The target is a Fic/DOC family protein from Lachnospiraceae.

Target sequence: MPYQTFGGADLFPNIYDKAVRYLFGFATNQVFRDGNKRTAAITMLVFLHFNDIELDISSSELAQVTLDVANKKLTEEQVKQFLIKHTI

Starting nanobody, numbered sequentially along the chain, as is the target: QVQLVESGGGLVQPGGSLRLSCAASGFPISSRYFSWVRQAPGEGFEWVSSIGRDGNPFDGDSAKGRFTTSRDDAKNTLYLQMSNLQPEDTGVYYCATVLHPDSDKYHISWGQGTQVTVSS

Predicted complex (target, then binder):
């Protein structure tokens, strides 16, 4: 669940897990429209930024990942690895 | 020159209510997506809620059932109505947006925050 925290201290892997769950939570629990997809992606970016994680991705790459999540083409683990790979 | 200014924080007793405002200048909020985040002293940031252009909020666990996020595009202002506040809600509350979300380079813009203190 994207709204639950793990007990104890948060680790860097937990931050990525939370970010991914925010994106997937929007995709699985809402009728996905253009506004909802962008809200989900922006929520993930804001959360990562406030936790000192910046991504080196283009807006088109972010849009494609978000669309692929909405179309059930990516797993949570695949998105997590994508975020890690693009972390500055 | 995008600017966000949070206000409306203060000291309240447990069970109390506050309404936070985020006044935007330099751009109309109707074109943007916003998030509320908060930070307790000495802790990391927690996402509270987000709101898209259609006015429908998306709430984190801490906000569900107690907080309502809204926007007033005519006043260029976002709101976070908080009710049933508890000591765990103490922290600095920030509103944030992504600048240039359609470009190859994005930036986060956020205000200085507004302090909420819940104490008996």
């Amino acid at each position: 669940m994207p709204y639950q925290t793990f007990g104890g201290a948060d680790l860097f892997p937990n931050i990525y897990d939370k970010a991914v769950r925010y994106l997937f939570g929007f995709a699985t629990n809402q009728v996905f429209r253009d506004g909802n997809k962008r809200t989900a992606a922006i929520t993930m970016l804001v959360f990562l930024h406030f936790n000192d994680i910046e991504l080196d991705i283009s807006s088109s790459e972010l849009a494609q990942v978000t669309l692929d999540v909405a179309n059930k083409k990516l797993t949570e683990e695949q998105v997590k690895q994508f975020l890690i790979k693009h972390t500055i | 020159q995008v600017q966000l200014v949070e206000s409306g924080g203060g000291l309240v007793q447990p069970g109390g209510s506050l309404r936070l405002s985020c006044a935007a200048s330099g751009f109309p909020i109707s074109s943007r997506y916003f998030s509320w985040v908060r930070q307790a002293p000495g802790e990391g940031f927690e996402w509270v809620s987000s709101i898209g252009r259609d006015g429908n909020p998306f709430d984190g666990d801490s906000a569900k059932g107690r907080f309502t996020t809204s926007r007033d595009d005519a006043k260029n202002t976002l709101y976070l109505q908080m009710s049933n506040l508890q000591p765990e809600d103490t922290g600095v509350y920030y509103c944030a947006t992504v600048l240039h979300p359609d470009s190859d380079k994005y930036h986060i813009s956020w205000g200085q925050g507004t302090q909420v203190t819940v104490s008996s």

Everything said here about structures and binding comes from computed predictions, not from measurements.

The first design makes the substitutions I51→A and G52→R in CDR2 and S103→E in CDR3, and predicted affinity decreases. Binder positions 51 and 52 only graze target T39, before and after. The new arginine also brushes target N36, and the glutamate brushes target S59, so two charged side chains arrive without finding charged partners. The starting nanobody remains the baseline.

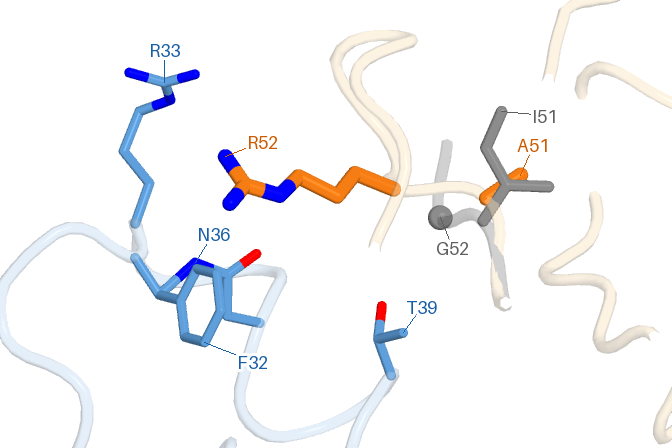
G52→R and I51→A near target F32, R33, N36 and T39, with old side chains in gray, new ones in orange and target residues in blue. The close-ups each come from a single predicted structure, whose polar contacts are dashed; the text goes by what most predictions agree on, which may be fewer bonds.

D102→F, in CDR3, is predicted to be neutral. Neither the aspartate nor the phenylalanine holds a lasting contact with the target, although binder I108 loses its contact with target V46. An aromatic ring presumably has little to offer where there is no surface to cover, and it is not kept.

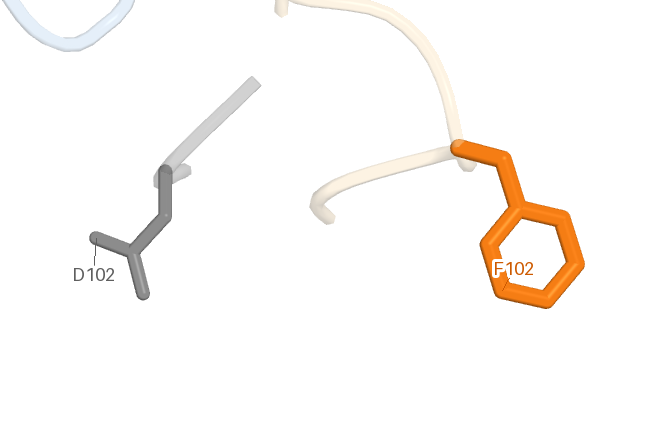
D102→F, with the old binder laid onto the new pose and no target residue near enough to draw.

The next design combines Y33→V in CDR1 with K105→R and Y106→L in CDR3, and predicted binding is improved. V33 keeps the tyrosine's contacts with target R38, T39 and I42, giving up only G35. L106 still rests on target L45 and now reaches S59, while position 105 stays clear of the target. Binder R53 also settles against target R38, despite their like charges. Smaller aliphatic groups may let the helical surface approach more closely, though no one substitution can be credited. All three enter the baseline.

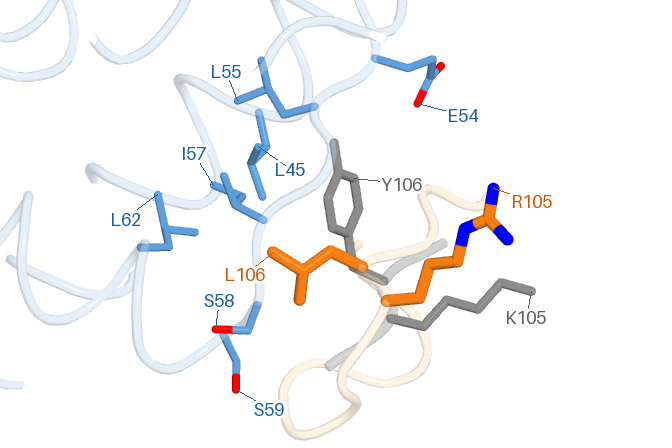
Y106→L and K105→R, with target L45, E54, L55, I57, S58, S59 and L62.

With S103→L in CDR3, predicted binding is essentially unchanged. A glancing contact with target S59 becomes a backbone hydrogen bond. Such a bond does not call for a leucine side chain, and it brings no evident gain, so the serine stays.

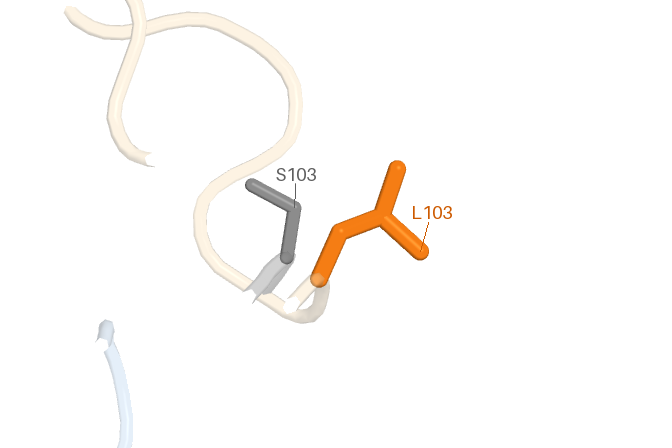
S103→L, with no target residue close enough to be drawn.

G52→Q, in CDR2, scores below the baseline. Where glycine merely skims target T39, glutamine lies against G35 and T39 and hydrogen-bonds to N36. Elsewhere, however, binder S35 loses its contact with target V46. A side chain here may prop the surfaces apart, which would also fit the result of the design containing R52. Local gains can come at a cost to the wider fit.

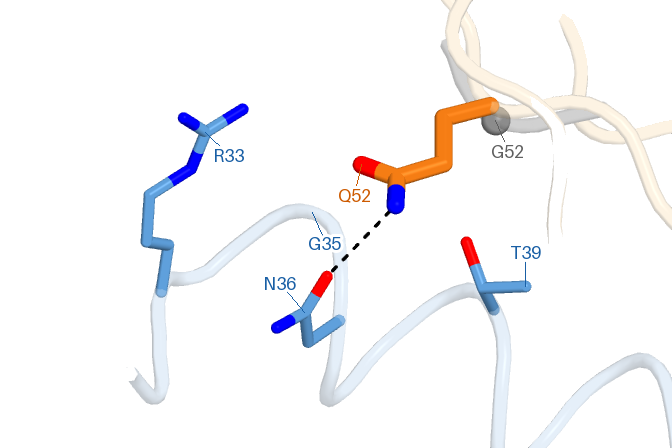
G52→Q beside target R33, G35, N36 and T39.

S50→V, G52→A and F58→Y together, all in CDR2, sharply reduce predicted binding. No reliable placement on the target emerges, so the new contacts cannot be read. In the baseline, binder S50 hydrogen-bonds to target T43, a bond valine cannot make, and F58 lies on target F26, N36 and T39. Lost hydrogen bonding and added bulk are both plausible causes.

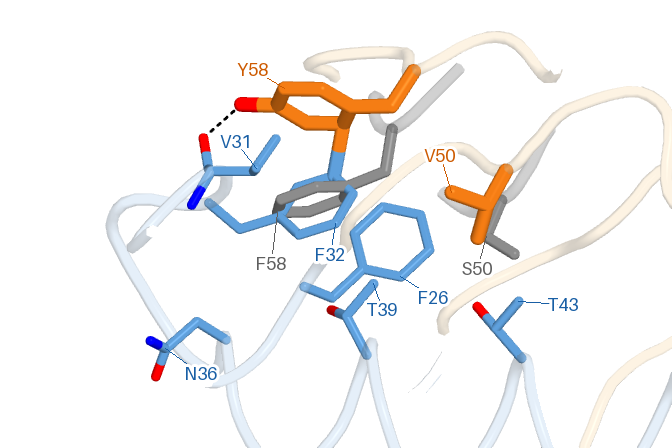
F58→Y and S50→V, with target F26, V31, F32, N36, T39 and T43.

S35→P, in CDR1, is predicted to be beneficial. The serine leans only on target V46, whereas proline fits against I42, T43 and V46, which span a turn of helix. Its compact, nonpolar ring probably suits this largely hydrophobic patch better than a hydroxyl does, and it may also stiffen the backbone. The gain belongs to this substitution alone, and P35 joins the baseline.

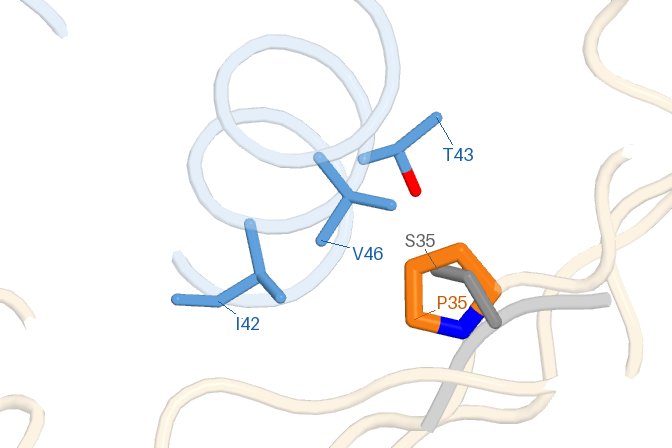
S35→P beside target I42, T43 and V46.

Pairing S50→G in CDR2 with L106→V in CDR3 causes a large decrease in predicted affinity. Glycine forfeits the hydrogen bond to target T43. The shorter valine retains target L45 but no longer reaches S59 or L62. Binder V33 also loses target R38, and binder F58 loses target N36, suggesting that the interface loosens beyond the two altered sites.

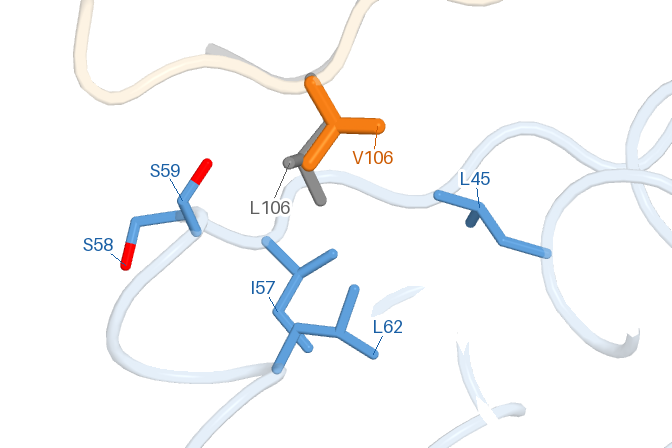
L106→V, with target L45, I57, S58, S59 and L62.

A design with V33→A in CDR1 and A96→V and D104→N in CDR3 scores far below the baseline. A33 keeps target T39 and I42 but falls short of R38. V96 meets the same target residues as the alanine, V46 and F50, so its extra bulk may simply crowd them. At the rim, N104 brushes target S58 and no longer S59. These modest contact changes do not fully explain so large a drop.

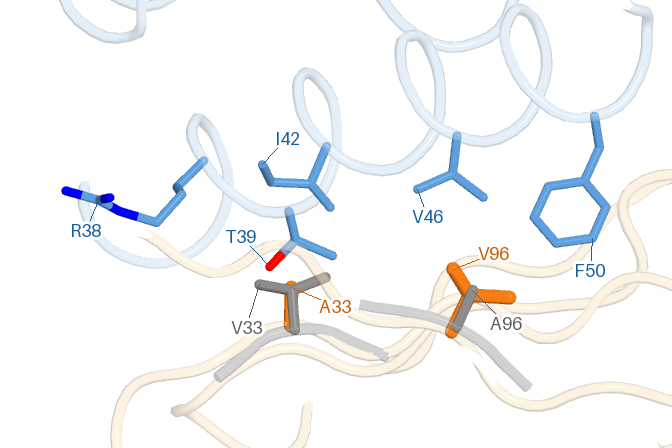
V33→A and A96→V, with target R38, T39, I42, V46 and F50.

P35→Y in CDR1, N56→A in CDR2 and D102→K in CDR3 are together predicted to be strongly deleterious, and the model finds no convincing complex. In the baseline, binder N56 only grazes target R33 and D102 makes no lasting contact. The likeliest cause is therefore the tyrosine, a large ring put where proline nestles against the target helix, though its effect is not isolated.

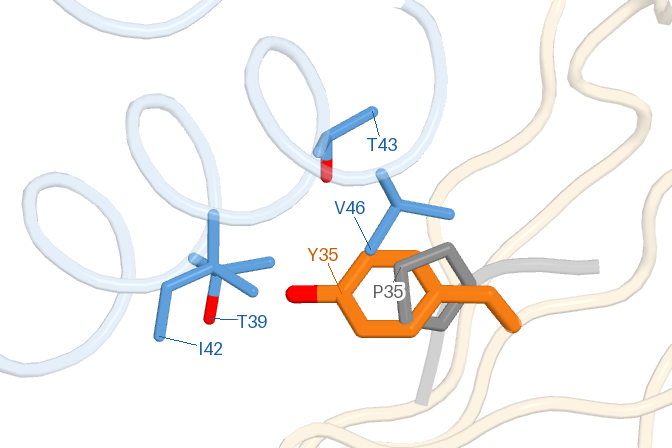
P35→Y near target T39, I42, T43 and V46.

When P35→N in CDR1 accompanies S50→Q in CDR2, predicted binding is greatly reduced, again without a dependable binding geometry. Both original residues contact target T43. Asparagine brings a polar amide to the patch that proline covers, and glutamine may be too long to reproduce the serine's hydrogen bond.

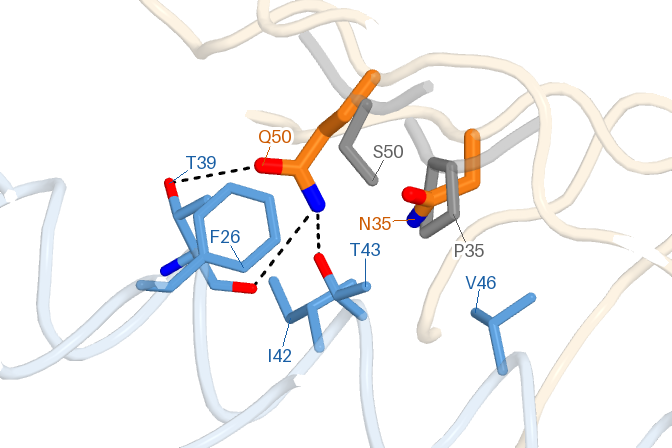
S50→Q and P35→N, with target F26, T39, I42, T43 and V46.

With F58→L in CDR2 and I108→S in CDR3, predicted affinity increases. L58 preserves the contacts with target F26, N36 and T39 and adds A40, perhaps because a branched side chain fits more closely than a flat ring. S108 trades isoleucine's packing against target L45, V46 and H49 for a focus on H49, with hydrogen bonding that involves both side chain and backbone. The gain comes although binder F45 loses a backbone hydrogen bond to target N51 and binder A96 loses target V46. Either substitution could be responsible, and both pass into the baseline.

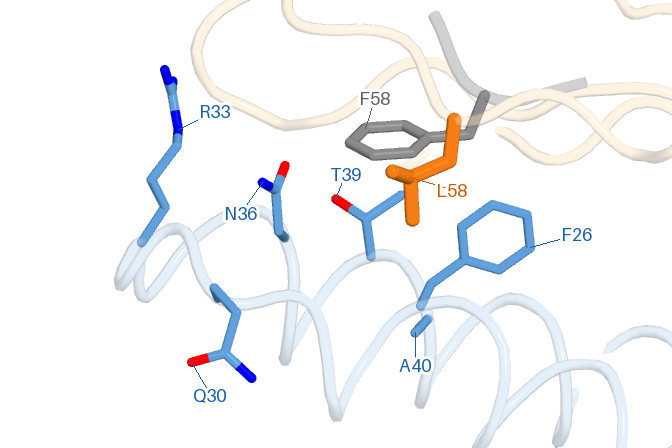
F58→L among target F26, Q30, R33, N36, T39 and A40.

The CDR3 pair D104→L and S108→T is predicted to be deleterious. L104 skims target I57 and S58 just as the aspartate does. T108 still touches target H49 but loses the hydrogen bonding, and renewed contact between binder A96 and target V46 does not compensate. Threonine keeps a hydroxyl, so its added methyl may disturb the geometry those bonds need.

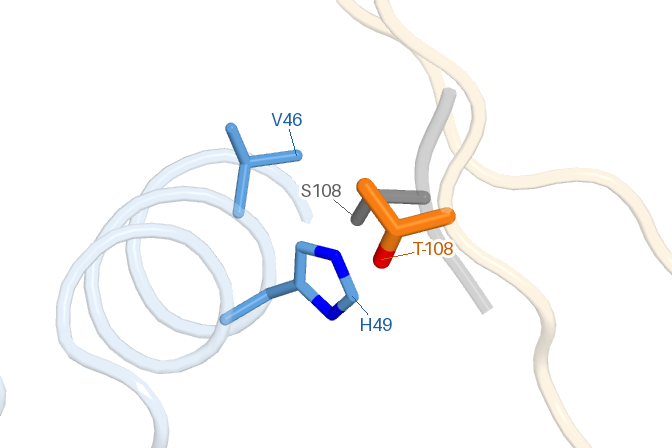
S108→T beside target V46 and H49.

S50→A alone, in CDR2, scores far below the baseline. Removing the hydroxyl abolishes the hydrogen bond to target T43 and leaves only faint contact with T39 and T43. Since alanine adds no bulk, crowding is an unlikely cause, and the hydrogen bond itself appears important.

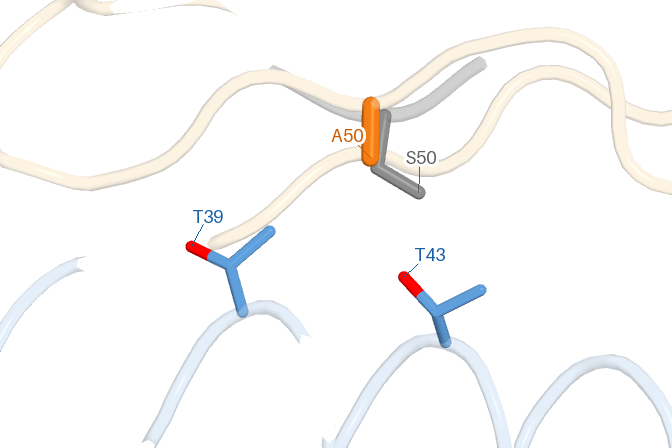
S50→A beside target T39 and T43.

Three CDR2 substitutions, S50→R, D54→G and N56→S, bring a steep fall in predicted affinity, and the nanobody is no longer placed with any certainty. Binder D54 and N56 have little or no contact with the target in the baseline. Suspicion therefore falls on the long, charged arginine, which replaces the small partner of target T43.

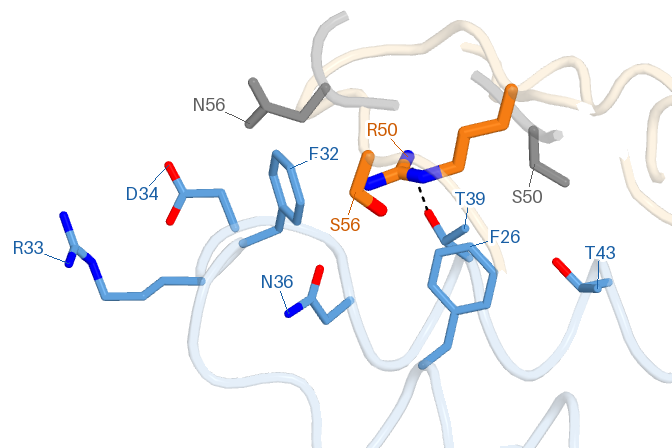
S50→R and N56→S, with target F26, F32, R33, D34, N36, T39 and T43.

With V98→Y, S103→Y and D104→N in CDR3, predicted binding is reduced. Y98 rests on target I42, as valine does, and its larger ring finds no further partner. Y103 and N104 remain at the fringe, brushing the target loop at I57 and S58 or the adjacent S59. The contacts change too little to explain the loss.

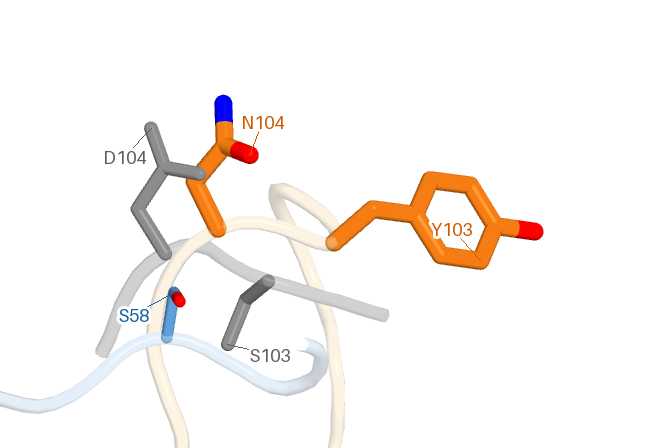
S103→Y and D104→N near target S58.

P35→I in CDR1, N56→R in CDR2 and S108→L in CDR3 give a design that scores well below the baseline, by a large margin. I35 keeps the contacts with target I42 and V46, but R56 sets a positive charge close to target R33. L108 spreads over target V46, H49 and F50 while giving up the hydrogen bonding to H49, and binder F45 regains its backbone bond to target N51. Repulsion and lost polar contacts plausibly outweigh the broader packing.

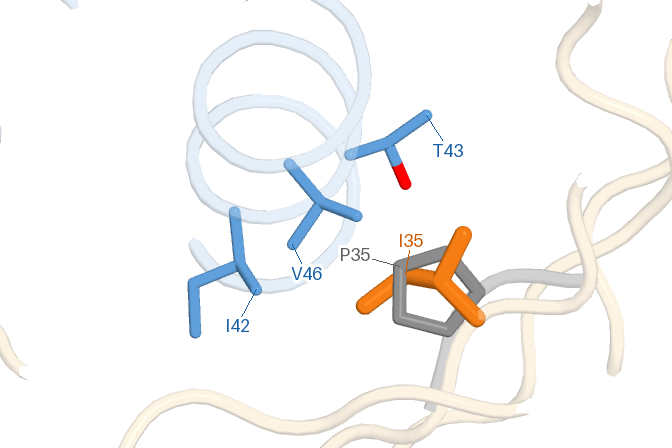
P35→I beside target I42, T43 and V46.

S50→G, in CDR2, this time on its own, is predicted to be strongly deleterious. The hydrogen bond to target T43 disappears, and binder P35 loses contact with target I42. Together with the alanine result, this suggests that smallness is not enough at position 50, and that the hydroxyl helps seat the neighboring binder residues on the helix.

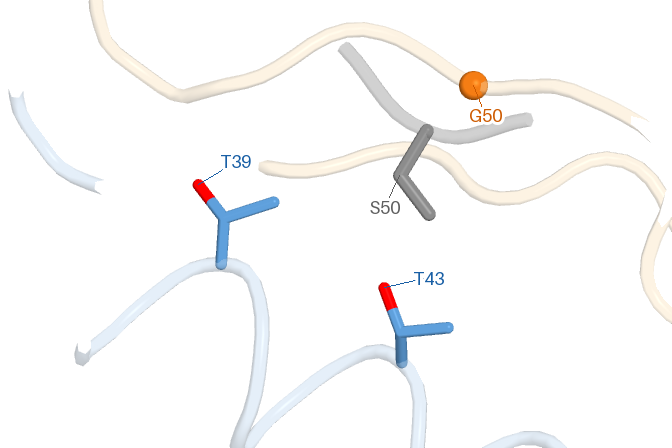
S50→G near target T39 and T43.

Combining P35→T in CDR1, D54→Y in CDR2 and P101→N in CDR3 decreases predicted affinity. T35 keeps target V46 but loses I42, and N101 lacks the backbone hydrogen bond that P101 makes to target S59. There are gains as well: Y54 meets target G35, binder V98 reaches target L45, and binder R105 forms salt bridges with target D56 and E61. These apparently do not repay the loss of the two prolines, which may help hold the loops in shape.

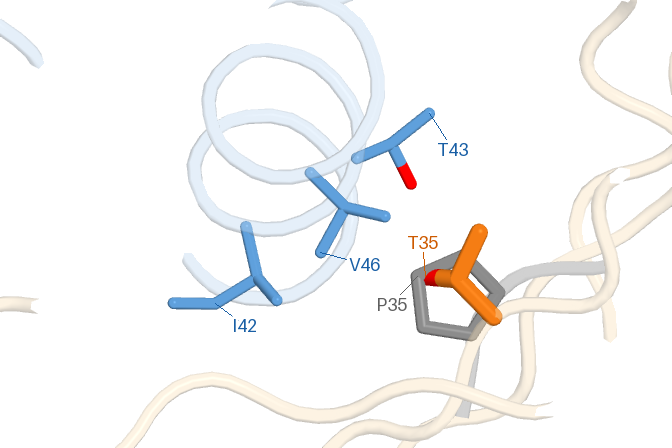
P35→T beside target I42, T43 and V46.

The best design overall carries Y33→V, S35→P, F58→L, K105→R, Y106→L and I108→S. It scores far above the starting nanobody, and its interface is predicted with confidence.

Final sequence: QVQLVESGGGLVQPGGSLRLSCAASGFPISSRVFPWVRQAPGEGFEWVSSIGRDGNPLDGDSAKGRFTTSRDDAKNTLYLQMSNLQPEDTGVYYCATVLHPDSDRLHSSWGQGTQVTVSS

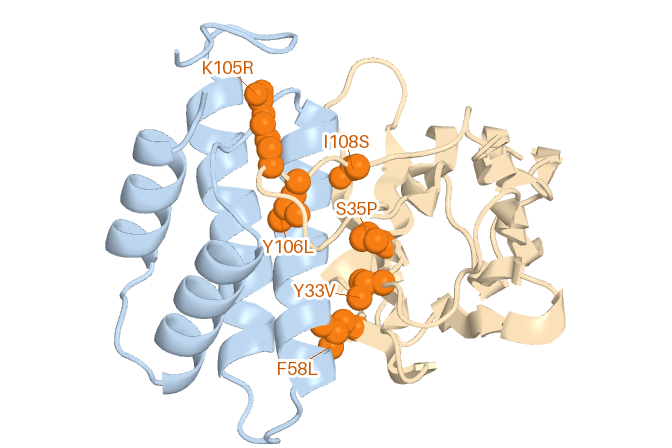
The whole final complex, with the target in pale blue, the binder in pale orange and side chains that differ from the start as orange spheres.

The predictions favor a binder that fits closely along the target helix from R38 to F50, using compact nonpolar side chains and a few precisely placed hydroxyls. The clearest preference is for serine at binder position 50, hydrogen-bonded to target T43, with proline at 35 against target I42 and V46. Valine at 33 suits target R38, T39 and I42, leucine at 58 covers target F26 through A40 at the helix contacts described above, and leucine at 106 meets target L45 and S59. Serine at 108 supplies hydrogen bonding to target H49. Support for these four comes from combined substitutions, so their individual shares are uncertain.

Around them, binder V37, F45, Y94, A96 and W110 surround target F50, binder W47 lies on target Y22, F26 and T43, and binder P101 makes a backbone hydrogen bond to target S59. The framework residues among these are never varied, so their importance is inferred from contacts alone.

The predictions disfavor replacing binder S50 or P35 and adding a side chain at G52. More tentatively, they argue against shortening V33 or L106, enlarging A96 or S108, and placing a positive charge beside target R33. Hydrophobic groups at the peripheral binder positions 102 and 103 bring no predicted gain, and new contacts at the rim do not appear to make up for a poorer fit on the central helix.